# A minibinder interface on an archaeal Trm112p-like protein

A loop proline, flanked by a cysteine and an isoleucine, was the landmark of the site on this target, a Trm112p-like protein from Archaea. The site also included a hydrophobic patch of leucine and methionine side chains and several charged residues.

Target sequence: MMFRLMDLLACPICKSFPLKLLIFKKGESRKVGKPPKCEEYCGYDGKSVSELDRLHCDICAKVEIIDGMLICPSCGRWYPIEEEIPRMMPDEFREKDEELKFLKKHASAIPSEILMNGKPFHL

Starting binder, 67 residues: LKPVFAIRKDDKVIFGLQDEDGKLFFLDIEKNEEPFTAKKILEAFEKKNFIYEEDADEEVLDIFLNF

The predicted pose of the binder on its target:
């Protein structure tokens, strides 16, 4: 997953944009060429494009997000990023034991509010 | 079905879905409509009310193939 996708992602439940990003593992991108410019939200700086004096898109484009978490600030749902893929399934398709395993694996990197009170599953 | 994210485009939210063979399917939801739920997804499949990969907007398809 590239940071560019943060300008596009919306919560599938409440349709909120932008989402919050936590990175657990990153690597070098293998993609060639320049990504499309972000229009509204810079996922690299975690701010609206209009709030930034400068953009670092050449540095941003070199990073691949391997593992992480997406958080909806409106409803408090979280979604895993695993093996470069964001997995934003409706609650009914999510398996509790696997989701709790993901939370336990990354517990030291997850804010306590999400870890203890996050939706649809928490510790 | 496997894996998916939702993107904003214009006044819509587009939910992408992938079958076991890796074929993409899309559901468009207006901002004022009900959220994506398992019930809504199943109803869309029963009514064949989804957009196949071959019929999708090229920009949308590119996002889901090259994210």
């Amino acid at each position: 997953m590239m940071f560019r996708l943060m300008d596009l992602l919306a919560c599938p439940i409440c349709k909120s944009f932008p989402l919050k990003l936590l990175i657990f593992k990153k690597g070098e991108s293998r993609k060639v060429g320049k990504p499309p410019k972000c229009e509204e939200y810079c996922g690299y700086d975690g701010k609206s494009v209009s709030e930034l004096d400068r953009l670092h898109c050449d540095i941003c484009a070199k990073v691949e997000i391997i593992d992480g978490m997406l958080i909806c600030p409106s409803c408090g749902r979280w979604y895993p990023i695993e093996e470069e893929i964001p997995r934003m399934m409706p609650d009914e398709f999510r398996e509790k034991d696997e989701e709790l395993k993901f939370l336990k694996k990354h517990a030291s990197a997850i804010p306590s509010e999400i870890l203890m009170n996050g939706k649809p599953f928490h510790l | 079905l496997k894996p998916v994210f939702a993107i904003r485009k214009d006044d819509k939210v587009i939910f992408g879905l992938q079958d076991e063979d890796g074929k993409l399917f899309f559901l468009d939801i207006e901002k004022n409509e009900e959220p994506f739920t398992a019930k809504k997804i199943l109803e869309a499949f029963e009514k064949k009310n989804f957009i196949y990969e071959e019929d999708a907007d090229e920009e949308v398809l590119d996002i889901f193939l090259n994210f």

All structures and binding effects here were computed rather than measured, so they are at best reasonable guesses.

The binder's first strand made backbone hydrogen bonds from Val4, Ala6 and Arg8 to target Met88, Ala10 and Leu8, respectively. A binder loop met target Pro12, Ile13 and Lys15, and the first helix rested against target Phe93. Each variant carried replacements in the binder and was compared with its parent, the best design at that point.

## The central loop and the C-terminus

Phe36Ile + Phe67Pro replaced two aromatic residues. Phe36 had rested on target Pro12, while Phe67 had touched target Met1, Leu5, Ile85 and Pro86 and made a backbone hydrogen bond to target Lys31. Predicted binding was improved, and this variant became the parent. Ile36 still lay against Pro12 and added a backbone hydrogen bond with it, whereas Pro67 kept only the bond to target Lys31. The new bond may have outweighed the lost packing, but neither replacement was tested alone.

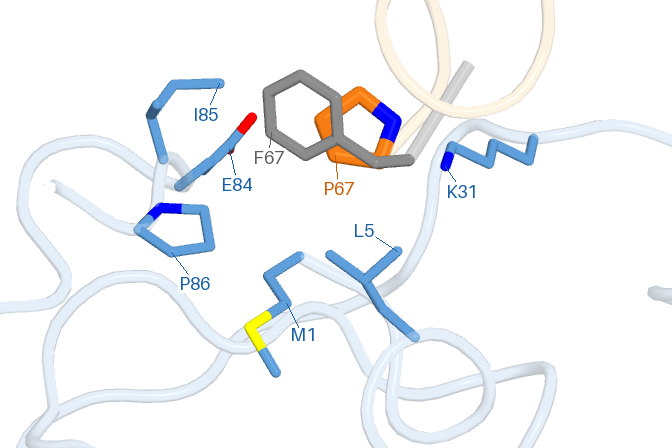
Phe67Pro near target Met1, Leu5, Lys31, Ile85 and Pro86, with the old side chain gray, the new one orange and target residues blue. Here and below, any dashes link polar atoms that lie close in one sampled model; the discussion ignores those that don't recur across predictions.

Pro35Lys + Pro67Phe removed a proline that touched target Ile13 and restored the terminal phenylalanine, where Pro67 bonded to target Lys31. The variant was far inferior by the score. It could not be placed reliably on the target, leaving no contacts to interpret. Since the starting design had accommodated Phe67, Lys35 was the likelier cause.

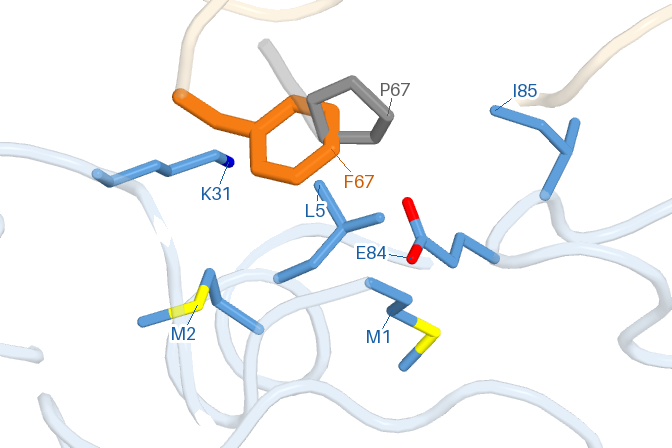
Pro67Phe, laid onto the earlier design's pose, near target Met1, Met2, Leu5 and Ile85.

## The first strand and neighboring loop

Ala6Asp put a charge where alanine had touched target Pro12 and paired with the backbone of target Ala10. Predicted binding was greatly reduced, and no dependable binding mode emerged. A carboxylate was probably too large for this mostly nonpolar spot and costly to strip of water.

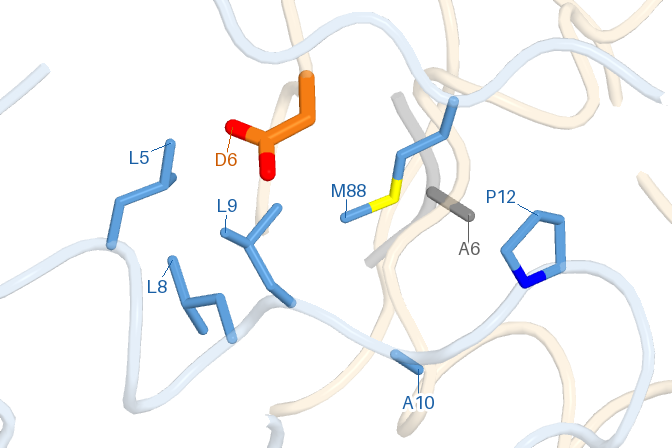
Ala6Asp, superimposed on the earlier design's pose, among target Leu9, Ala10, Pro12 and Met88.

Phe5Met + Ala6Leu changed the same alanine and its neighbor, whose ring lay on target Leu5, Leu9, Pro86 and Met88. The pair was expected to hurt binding severely. Both new residues kept the old partners, and Leu6 added packing against target Ala10. Elsewhere, however, the binder lost the Arg8 salt bridge to target Asp7, the Phe15 contact with target Pro12 and the Lys31 bond to target Lys15. Extra bulk at position 6 may have shifted the binder, although Met5 could also have contributed.

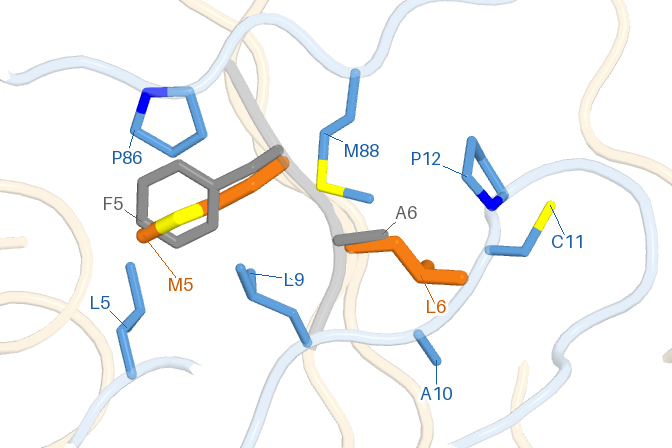
Phe5Met + Ala6Leu against target Leu5, Leu9, Ala10, Pro12, Pro86 and Met88.

Ile36Met replaced the loop residue that held target Pro12 through both packing and a backbone hydrogen bond. Predicted binding was reduced. Met36 only grazed target Pro12, Ile13 and Pro90, and the hydrogen bond was gone. The stiffer, beta-branched isoleucine probably held the loop in position better.

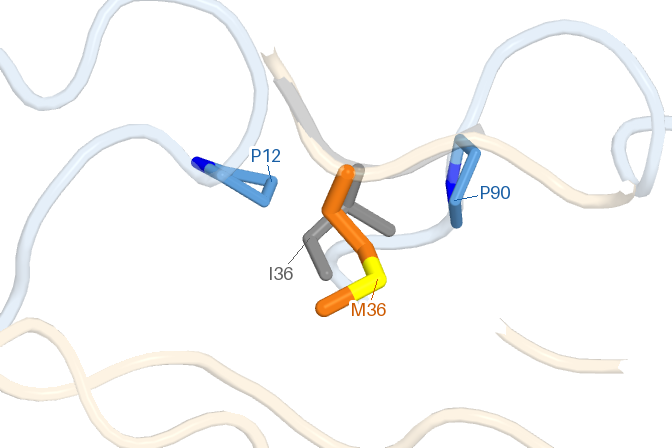
Ile36Met beside target Pro12 and Pro90.

Ala6Ile + Glu34Gln altered the alanine facing target Ala10 and Pro12, along with a loop glutamate that brushed target Lys15. By the score, this variant was far inferior to the parent. Gln34 remained peripheral, and Ile6 touched Pro12 but lost the backbone bond to Ala10. Binder Phe15 and Ile36 both stopped packing against Pro12, while Phe15 reached target Pro90 and Pro67 bonded to the backbone of target Met2. Crowding by Ile6 was a plausible cause, though it was not isolated.

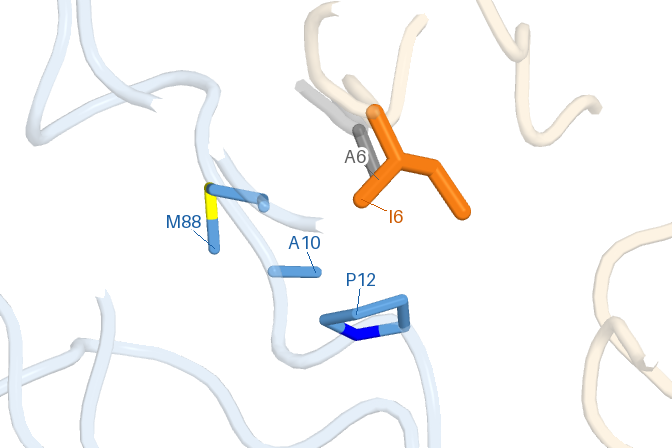
Ala6Ile among target Ala10, Pro12 and Met88.

Lys31Trp + Ile63Leu changed a binder loop residue whose backbone bonded to target Lys15 and a second-helix residue that touched target Leu8. Predicted binding was sharply reduced. Leu63 kept its contact, and Trp31 lay against target Ala10 and Lys15. The loop's hydrogen bonds to Lys15 moved to binder Asn32 and Glu34, and Ala6 lost its hold on both Ala10 and Pro12 of the target. The large indole may have wedged the strand away, but a share for Leu63 could not be excluded.

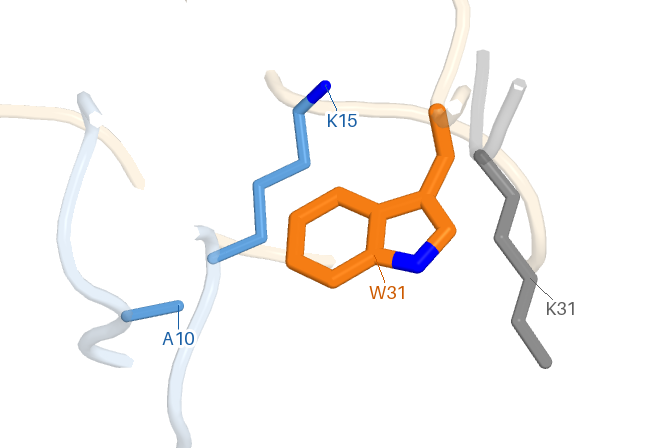
Binder Lys31Trp next to target Ala10 and Lys15.

## The hydrophobic patch

Phe5Tyr added a hydroxyl to the ring seated on target Leu5, Leu9, Pro86 and Met88. This was expected to hurt binding. Tyr5 touched the same residues, so the contacts alone did not explain the result. Burying a polar group among nonpolar side chains may have been the cost.

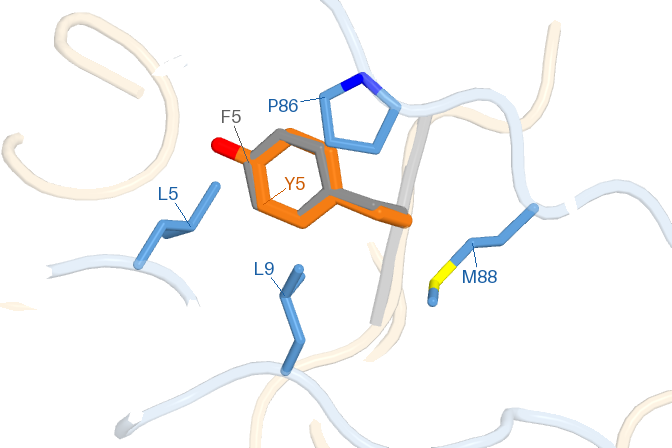
Phe5Tyr with target Leu5, Leu9, Pro86 and Met88.

Phe5Met + Pro67Gln replaced that ring and the terminal proline bonded to target Lys31. The variant was inferior by the score. Met5 kept the ring's partners, while Gln67 traded the hydrogen bond for contact with target Leu5. Binder Phe15 reached target Pro90, and binder Lys31 lost its bond to target Lys15. Methionine may have filled the patch less well than a flat ring, though either replacement could have been responsible. The loss was smaller than with Phe5Met + Ala6Leu, suggesting that Leu6 had carried a penalty of its own.

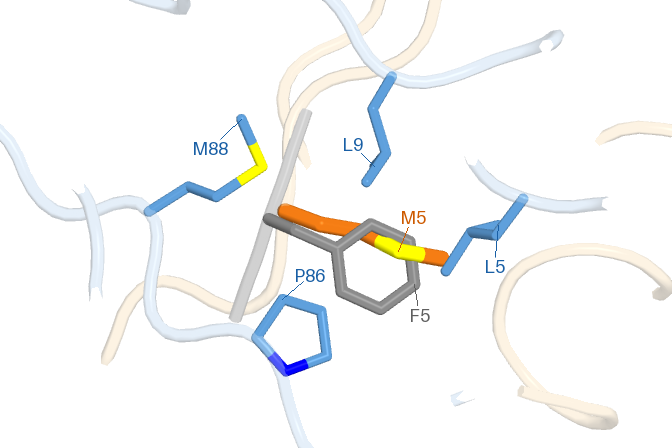
Phe5Met facing target Leu5, Leu9, Pro86 and Met88.

Val4Leu lengthened a strand residue whose backbone paired with target Met88. Predicted binding was improved, and Leu4 was carried forward in the new parent. The backbone bond persisted and no new contact appeared, so the reason was unclear. Leucine may simply have fitted the local space better.

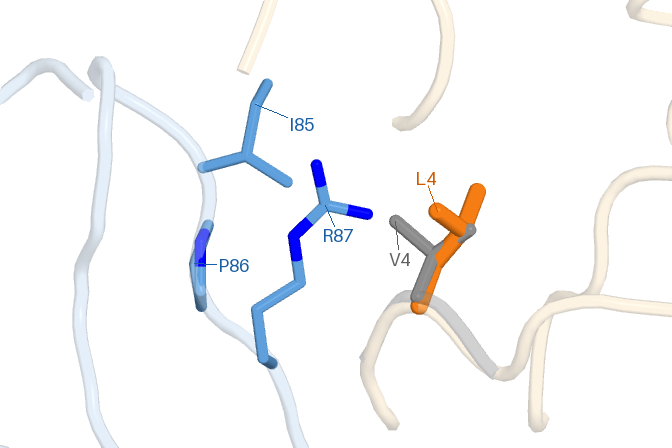
Val4Leu near target Ile85, Pro86 and Arg87.

## The first helix and the strand's flanks

Leu42Phe introduced a ring at a first-helix position that had no consistent contact with the target. Predicted binding was essentially unchanged, and the parent was retained. Phe42 only skimmed target Phe93, presumably too lightly to matter.

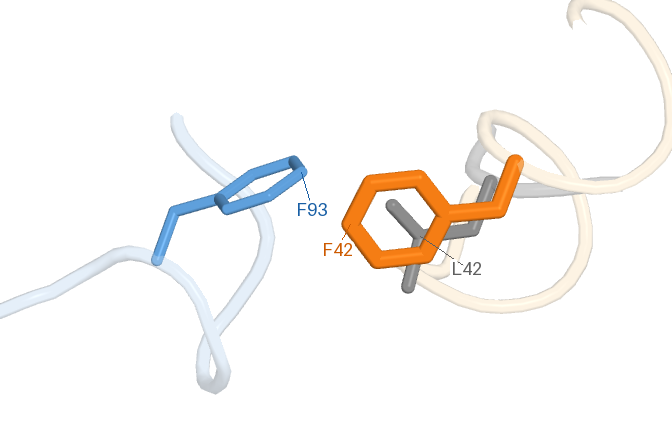
Leu42Phe beside target Phe93.

Ile7Tyr replaced a strand residue that leaned on target Leu8. It was expected to hurt binding greatly. Tyr7 still touched Leu8, but binder Ile29 lost contact with target Lys15, and Pro67 gained a backbone bond with target Met2. These scattered changes suggested that the larger, more polar side chain had disturbed how the binder sat.

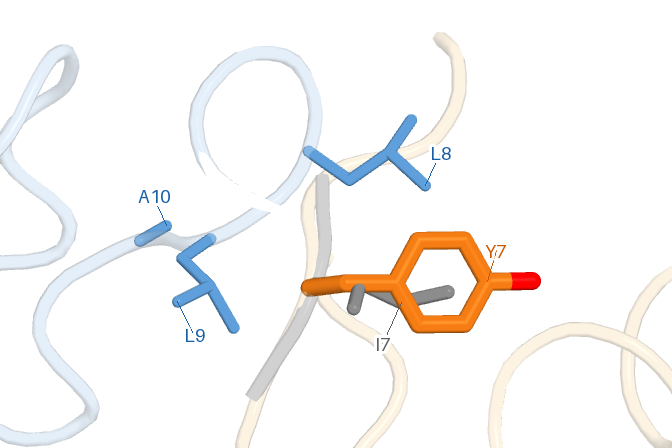
Ile7Tyr alongside target Leu8, Leu9 and Ala10.

Leu4Tyr placed an aromatic side chain on the residue paired with target Met88. The result was inferior by the score. Tyr4 kept the backbone bond and even added contact with target Ile85, so the contacts offered no clear explanation. Taken with valine and leucine, it suggested a preference for a medium-sized aliphatic side chain.

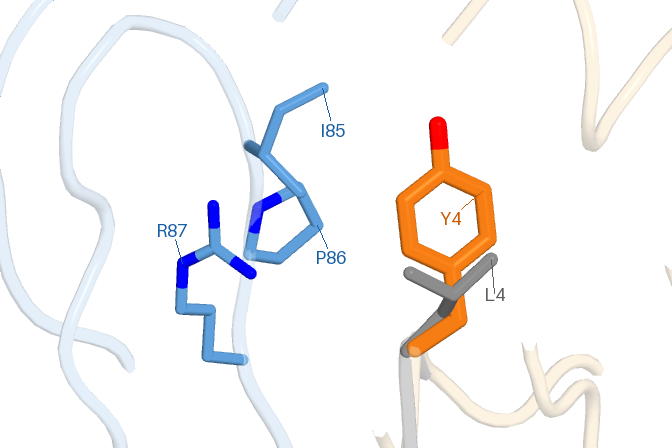
Leu4Tyr near target Ile85, Pro86 and Arg87.

## Around target Pro12

Pro35Gly removed the rigid loop residue that rested on target Ile13. This variant was superior by the score and became the parent. Gly35 made only glancing contact with target Pro12 and Ile13, but binder Glu30 gained a backbone hydrogen bond to target Lys15, and Ile36 settled against target Pro90. Glycine probably let the loop adopt a better-fitting shape, using backbone angles that are difficult for proline or the lysine tried earlier.

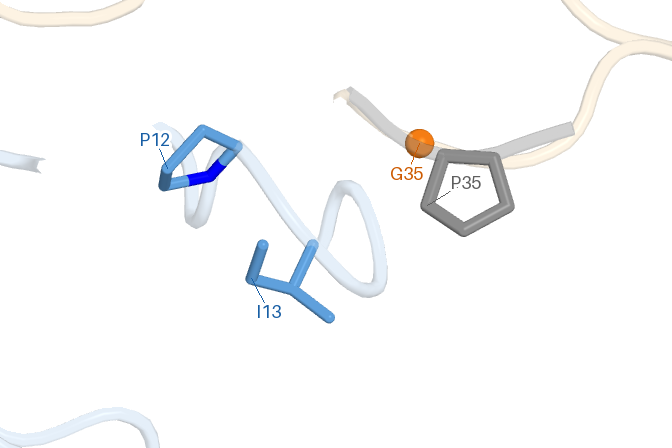
Pro35Gly beside target Pro12 and Ile13.

Ala6Leu + Arg8Val changed the alanine at target Ala10 and Pro12 together with a well-connected arginine. Arg8 had formed salt bridges with target Asp7 and Glu40, bonded to the backbone of target Asp7 and Leu8, and lain against target Leu8, Phe17 and Glu40. Predicted binding was greatly reduced, with no trustworthy placement of the binder. Valine could not have supplied the salt bridges, and leucine probably crowded the strand, but the two effects were not separated.

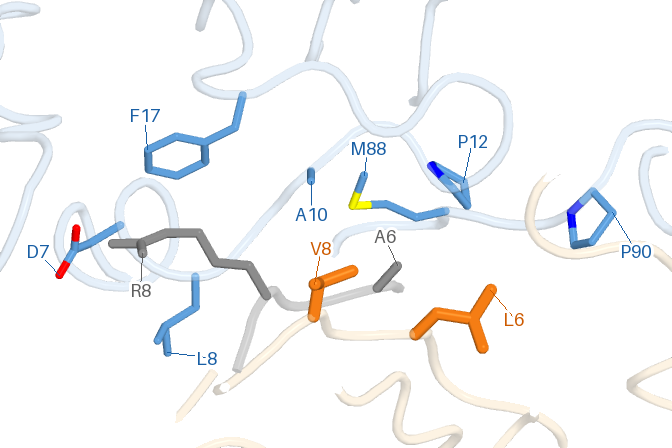
Ala6Leu + Arg8Val, laid onto the earlier design's pose, with target Asp7, Leu8, Ala10, Pro12 and Phe17.

Ala6Val added two methyl groups to the residue that bonded to target Ala10 and touched target Pro12. The variant was far inferior by the score. Val6 kept both interactions and added packing against Ala10, but binder Pro3 came away from target Pro90 and Phe93. Binder Lys2 also moved away from the like charge of target Arg87. Even this modest enlargement seemed to lift the start of the strand, consistent with the poor showing of every variant that replaced Ala6.

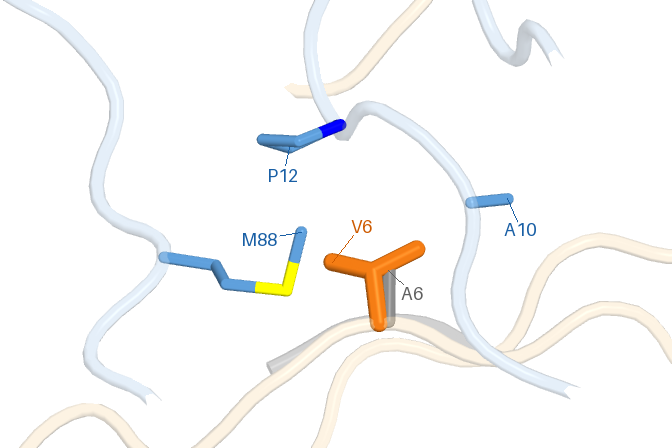
Ala6Val among target Ala10, Pro12 and Met88.

## The whole interface

The best design carried Val4Leu + Pro35Gly + Phe36Ile + Phe67Pro. It was far superior to the starting binder by the score, and its interface was predicted with confidence.

Final binder: LKPLFAIRKDDKVIFGLQDEDGKLFFLDIEKNEEGITAKKILEAFEKKNFIYEEDADEEVLDIFLNP

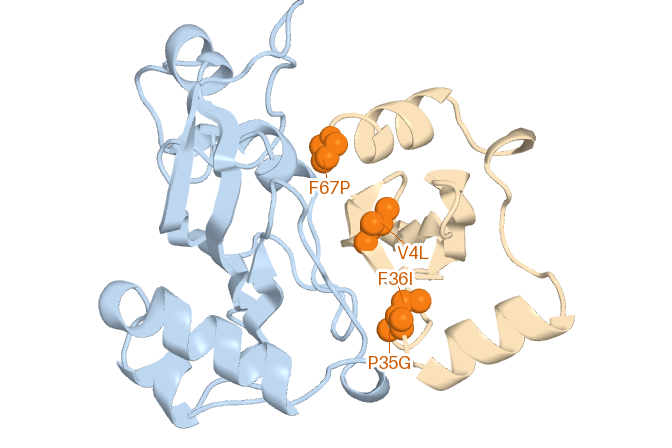
The final complex, with the target pale blue, the binder pale orange and side chains that differ from the start as orange spheres.

The predictions favored a first strand with backbone hydrogen bonds to target Met88, Ala10 and Leu8. Along it, they preferred leucine at position 4, phenylalanine at 5 for the hydrophobic patch, a small alanine at 6 against target Pro12, and isoleucine at 7. Arg8 supplied salt bridges to target Asp7 and Glu40, although it was never replaced alone.

In the binder's loop, the favored arrangement was a flexible Gly35 followed by a branched Ile36, with backbone hydrogen bonds from the loop to target Pro12 and Lys15. Nonpolar Pro3, Ala38 and Ile41 on the binder covered the region around target Pro90 and Phe93.

The predictions argued against anything larger than alanine at position 6, tyrosine at 4, 5 or 7, and methionine at 36. Tryptophan at 31 and lysine at 35 were also suspect, on the weaker evidence of paired replacements. Larger side chains often gained a local contact while the design as a whole lost predicted binding.